Engineer: The target is an archaeal transcriptional regulator of the HxlR family.

Target sequence: MDEQLPVWCNGEEWCSVTSTATLIGKKWHPVVIERLLSSGPMGFSELQDAVDGISSKVLSDTLKDMEDKTLVDREVISDRPVRVRYSLTDRGADLRPVIEAMDEWGTQHLRPAQDEEESLA

Starting minibinder: PPDFAAMSPKELRLFMRDVTRKIKAGEMPHDEAIDIELGLIRWVYEEKGEDSAERLAELRAEFAEKSPKELVHDIKDFMHDQPDIFPIEDDDAN

Modelled complex:
Amino acid sequence: MDEQLPVWCNGEEWCSVTSTATLIGKKWHPVVIERLLSSGPMGFSELQDAVDGISSKVLSDTLKDMEDKTLVDREVISDRPVRVRYSLTDRGADLRPVIEAMDEWGTQHLRPAQDEEESLA
Amino acid sequence: PPDFAAMSPKELRLFMRDVTRKIKAGEMPHDEAIDIELGLIRWVYEEKGEDSAERLAELRAEFAEKSPKELVHDIKDFMHDQPDIFPIEDDDAN
Repeated sequence: MDEQLPVWCNGEEWCSVTSTATLIGKKWHPVVIERLLSSGPMGFSELQDAVDGISSKVLSDTLKDMEDKTLVDREVISDRPVRVRYSLTDRGADLRPVIEAMDEWGTQHLRPAQDEEESLA
Repeated sequence: PPDFAAMSPKELRLFMRDVTRKIKAGEMPHDEAIDIELGLIRWVYEEKGEDSAERLAELRAEFAEKSPKELVHDIKDFMHDQPDIFPIEDDDAN
């Protein structure tokens, strides 16, 4: 068994990695997925506060795109007045291993350097 | 309470942005913040032709237990959830 590198996309017209990247490979999609995985269902402004730097318009567009892709559910949690929460679908929640891999890789390779020196005092 | 029906969509957006800024800054009494939000909710009920009096009393009790940050979230979420009445804008005024 001499397995040097996996072969995911063999020049075929359809590719699982490309399809996944098309689905979630936008700037904010993985971050929104991670926040919903970590904190569960959230209202719009709660989610906006949890995603540092995102504007209201971009978050609204992102959530609409994710709803269209069946990654996020928009749930009415009260009807007097109407109140909405956003949560992951089962399909969206199944991305947890993908998000965890991104987190692990980012922690290993993208960690800010100054954290190693907080113990100097 | 503010006369929301007399406001243009732009005036309403700017008014509520100022309200949430004041709540965040601790510049608005808690009861005043609750009264403004309940007034906004009542106005939306009226636009939909729905009676709200009993529900507004319940909401007042719920809002009394919320922190200023929670009230700001509640106001923003309520407005976001009514996009036909409250159009979505960028967070800055440009």

Analyst: Every structure and outcome here is computed, and none is measured.

Engineer: Binder D74, in helix 4, forms a salt bridge with target R83. Does D74A leave predicted binding intact?

Analyst: No, it impairs it. The model cannot place this design reliably, perhaps because alanine gives up the charge pair and offers little in return.

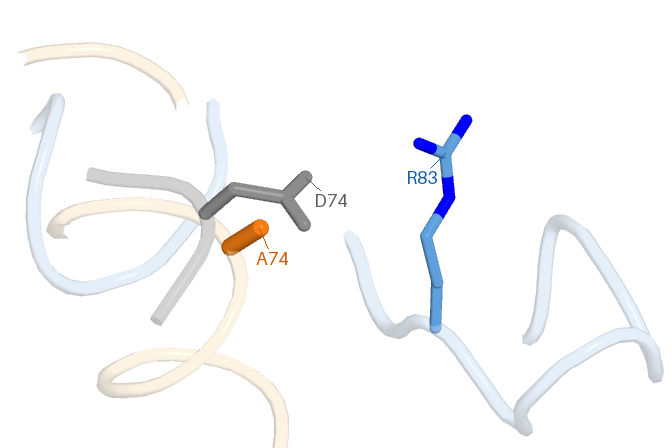
D74A near target R83, with the old side chain gray, the new one orange and target residues blue. Only one of the repeated predictions is pictured each time, with dashes for its possible hydrogen bonds; the text counts only contacts that most of the models share.

Engineer: Does D74Y, replacing the same salt bridge, weaken binding?

Analyst: Yes, it is predicted to, again with no dependable pose. A bulky ring seems a poor substitute here. The start remains our template.

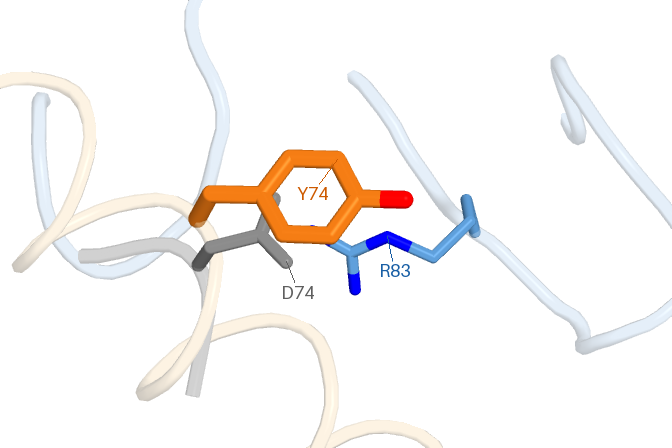
D74Y beside target R83.

Engineer: Binder R55, in helix 3, lies against target R80 and hydrogen-bonds to its backbone. With R55V, is binding increased, decreased or unchanged?

Analyst: Increased, by prediction, so this becomes the template. V55 still rests on R80 without the hydrogen bond, while binder Y45 loses its packing on R80 and binder D51 its backbone hydrogen bond there. Removing a positive charge beside an arginine may outweigh those losses.

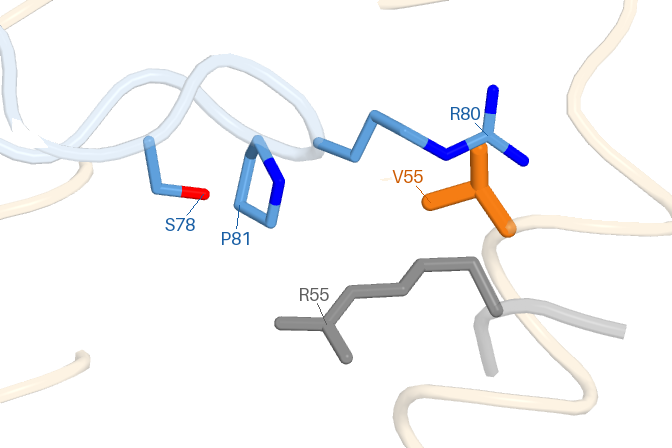
R55V with target S78, R80 and P81.

Engineer: Binder loop residue E89 grazes target S56 and K57. True or false: E89M would outperform the template.

Analyst: False, they are predicted to tie, so E89 stays. Methionine only brushes target K57, probably too little to matter.

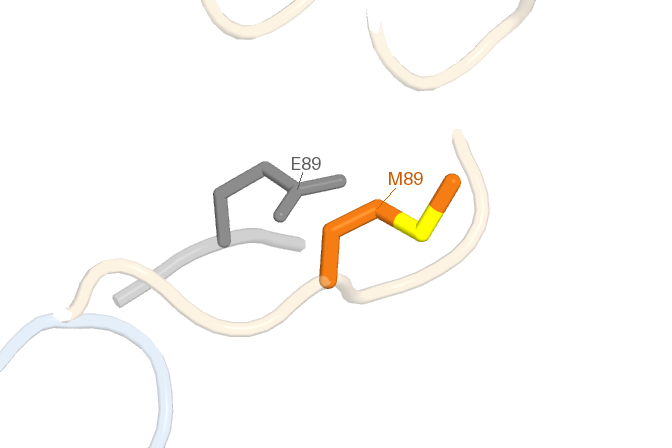
E89M, with no target residue near enough to draw.

Engineer: Binder L59, in helix 3, sits against target P81. Is L59Q favourable or unfavourable?

Analyst: Neither; it looks neutral in the model, and L59 stays. Glutamine keeps the contact, suggesting that an uncharged side chain of similar size suffices.

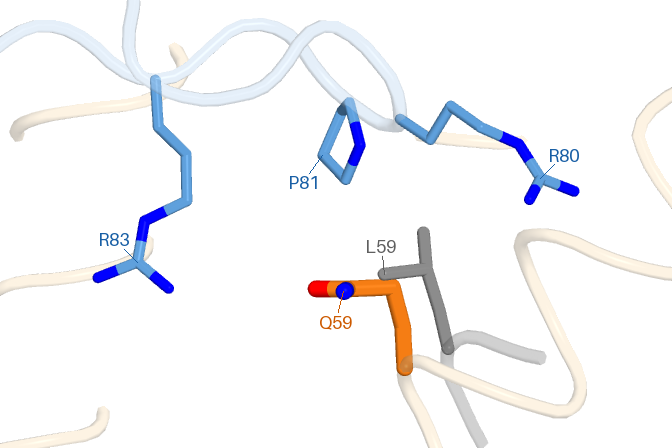
L59Q with target R80, P81 and R83.

Engineer: Binder F63, in helix 3, skims target R83, binder D74 pairs with that arginine, and binder loop residue I88 leans on target K57. Do F63Y, D74P and I88M together leave binding intact?

Analyst: No, predicted binding suffers, no reliable pose emerges, and the set is dropped. Proline may distort helix 4, but this design cannot isolate the cause.

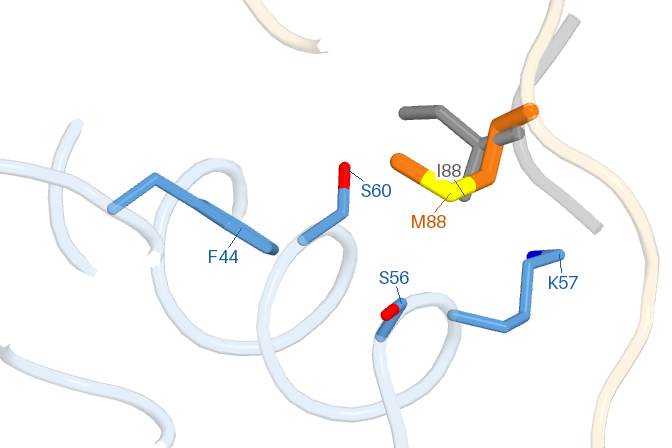
I88M with target F44, S56, K57 and S60.

Engineer: Binder D81, in helix 4, contacts target V84 and hydrogen-bonds to its backbone. Does D81N weaken binding?

Analyst: No, it strengthens predicted binding and joins the template. Both the packing and the backbone hydrogen bond move to target V82. An amide can donate hydrogen bonds as well as accept them, which may suit this exposed backbone.

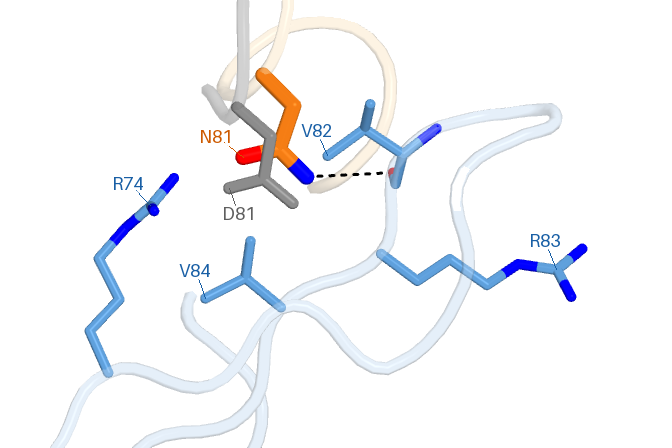
D81N with target R74, V82, R83 and V84.

Engineer: In binder helix 4, D77 hydrogen-bonds to the side chain and backbone of target S45, and F78 rests on target P81. Binder E89 grazes target K57. How would you classify the combined effect of D77I, F78L and E89L?

Analyst: Predicted binding is greatly decreased, with no trustworthy pose, so none is kept. Isoleucine's side chain cannot make those hydrogen bonds, and leucine offers less surface than phenylalanine. Either could contribute, but the three edits cannot be separated.

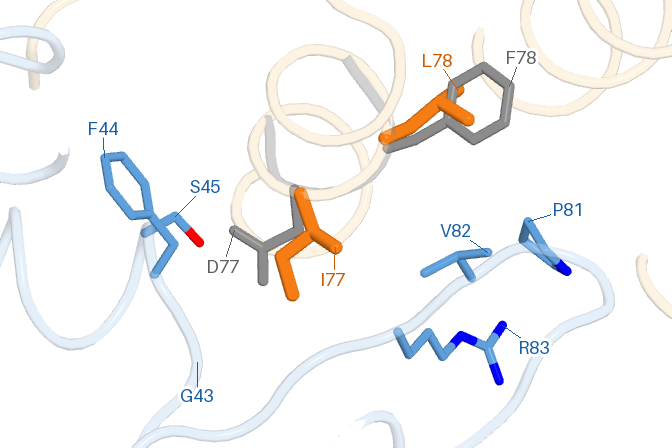
D77I and F78L, laid onto the earlier design's pose, near target residues including S45 and P81.

Engineer: Back to binder L59, against target P81. True or false: L59D would beat the template.

Analyst: False, it is predicted to fall far short. Aspartate only skims target R80 and P81. Binder I41 gains contact with P81 and binder E54 with R80, but binder N81 loses its hydrogen bond to target V82. A short, charged side chain probably covers the proline ring poorly.

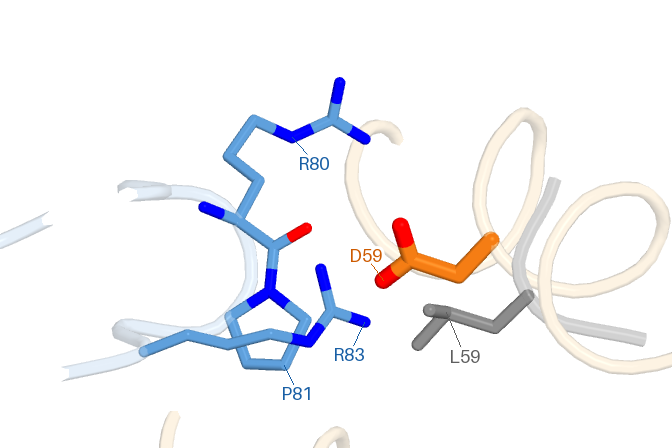
L59D with target R80, P81 and R83.

Engineer: Binder K76, in helix 4, lies against target S45. Is K76M favourable or unfavourable?

Analyst: Neither, by prediction, so K76 stays. Methionine lightly touches target S45 and Q48, and the lysine's charge seems dispensable.

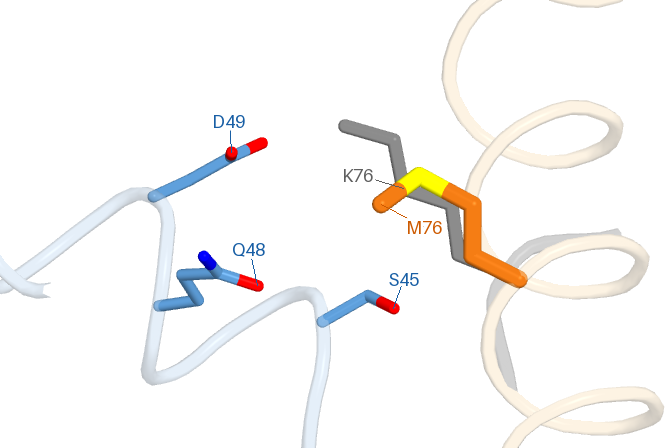
K76M with target S45, Q48 and D49.

Engineer: Does L59F, replacing the leucine on target P81, leave binding intact?

Analyst: No, it severely impairs modelled binding, so L59 stays. Phenylalanine contacts target R80, P81 and R83, so lost contact is no explanation. Taken with glutamine and aspartate, it suggests a site suited to medium-sized, uncharged side chains.

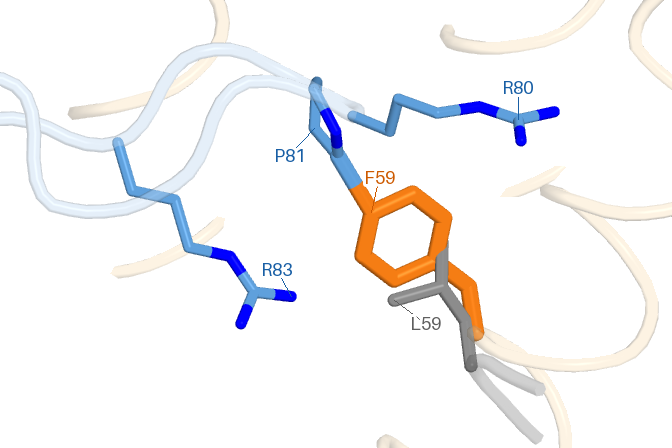
L59F with target R80, P81 and R83.

Engineer: In the current template, binder D74 has no consistent target contact. Does D74L weaken binding?

Analyst: No, it is predicted to strengthen it and is carried forward. Leucine brushes target R83, and binder K66 no longer holds its like charge near that arginine, which may help. Alanine and tyrosine replaced an aspartate that made a salt bridge, whereas here there is none to lose. The template may therefore matter as much as the side chain.

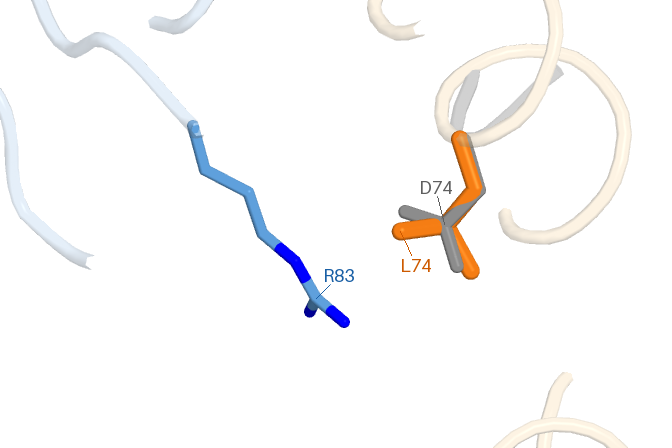
D74L beside target R83.

Engineer: Binder loop residue D92 hydrogen-bonds to target S56. With D92E, is binding increased, decreased or unchanged?

Analyst: Essentially unchanged in the model, so D92 stays. The longer glutamate settles against target S55 instead, apparently an even trade.

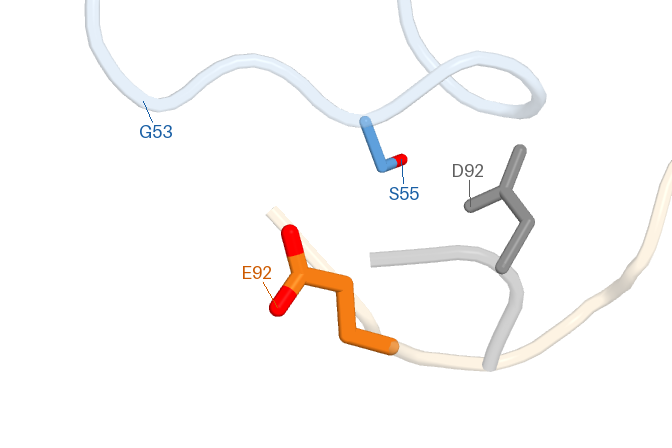
D92E with target G53 and S55, the old binder laid onto the new pose.

Engineer: Binder L12, E47 and F63, in helices 1, 2 and 3 respectively, have no stable target contacts in this template. True or false: a design with L12I, E47Q and F63Y would outperform it.

Analyst: True, by prediction, and all three are kept. Only Y63 reaches the target, just grazing R83. The contacts do not explain the gain, and no single edit can take the credit.

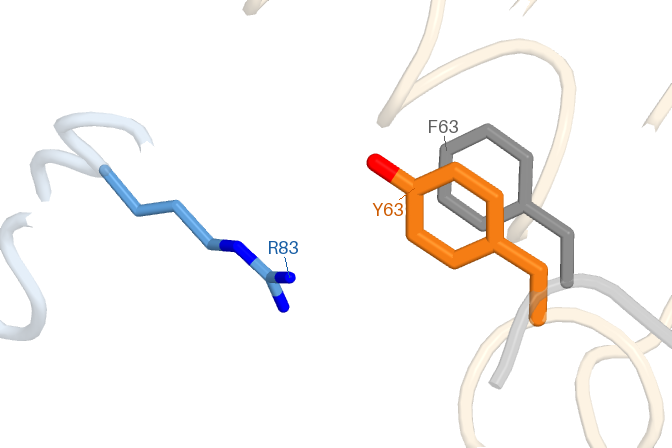
F63Y beside target R83.

Engineer: Binder L74 lightly touches target R83. Is L74W favourable or unfavourable?

Analyst: Unfavourable in the model, so L74 stays. Tryptophan lies more fully against R83, yet this result and the earlier tyrosine suggest that large rings fit poorly here.

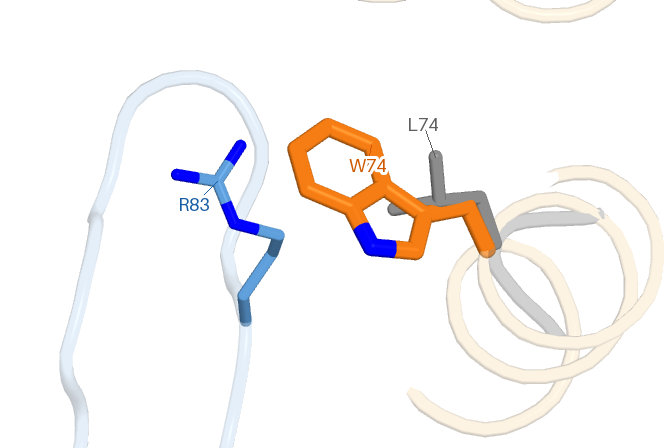
L74W beside target R83.

Engineer: Binder H73, in helix 4, rests on target S45 and E46 and hydrogen-bonds to target D49. Does H73D leave binding intact?

Analyst: Yes, predicted binding is essentially untouched, and H73 stays. Aspartate contacts and hydrogen-bonds to target S45, and binder K69 gains a salt bridge with target D49. However, the new charge sits near the target's acidic E46 and D49, and binder D77 loses its hydrogen bond to the S45 side chain. These effects may cancel.

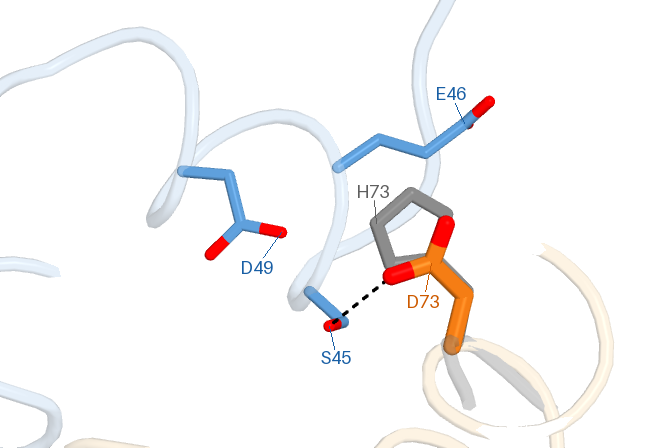
H73D with target S45, E46 and D49.

Engineer: Binder Y45, in helix 2, just reaches target R80 and P81. Does Y45W weaken binding?

Analyst: No, computed binding looks unaffected, so Y45 stays. Tryptophan makes fuller contact with both, apparently without net benefit.

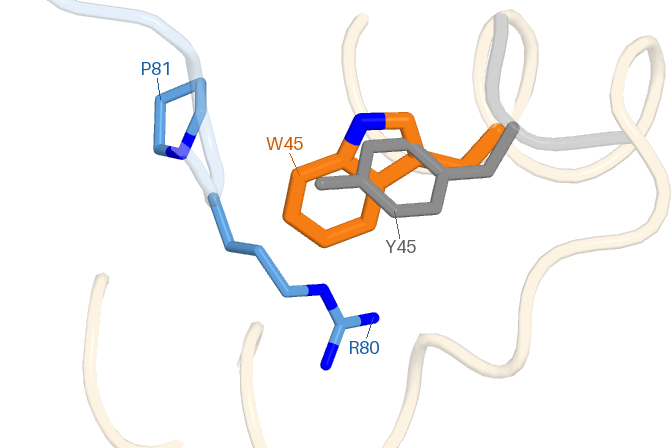
Y45W with target R80 and P81.

Engineer: Which design is best overall?

Analyst: The one carrying L12I, E47Q, R55V, F63Y, D74L and D81N. It is predicted to bind far better than the start, and its interface is modelled with confidence.

Final sequence: PPDFAAMSPKEIRLFMRDVTRKIKAGEMPHDEAIDIELGLIRWVYEQKGEDSAEVLAELRAEYAEKSPKELVHLIKDFMHNQPDIFPIEDDDAN

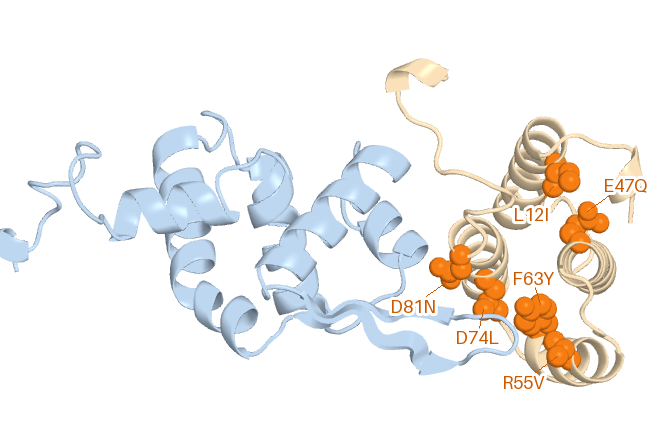
The whole final complex, target pale blue and binder pale orange, with side chains that differ from the start as orange spheres.

Engineer: What does this target want from a binder?

Analyst: The predictions favour an interface carried by binder helices 3 and 4. Along the target's R80 to R83 stretch, they favour mostly uncharged binder side chains: a small nonpolar V55 on R80, a medium-sized L59 on P81 alongside F78, an amide at 81 for the V82 backbone, and leucine at 74 once aspartate there has no partner. Binder E62 supplies the salt bridge to R83 in the final design.

At the second patch, binder D77 hydrogen-bonds to target S45, flanked by binder H73 and K76, while binder H80 rests on target F44. Positions 73 and 76 each tolerate the substitution tried. D77 and F78 look worth keeping, though the evidence comes from a combined design. In the binder's tail, I88 and D90 lie against target K57, and the single edits at 89 and 92 change little.

Above all, the predictions disfavour aspartate or phenylalanine at binder position 59. They also argue against arginine at 55, large rings at 74, and removing the aspartate at 74 while it still pairs with target R83.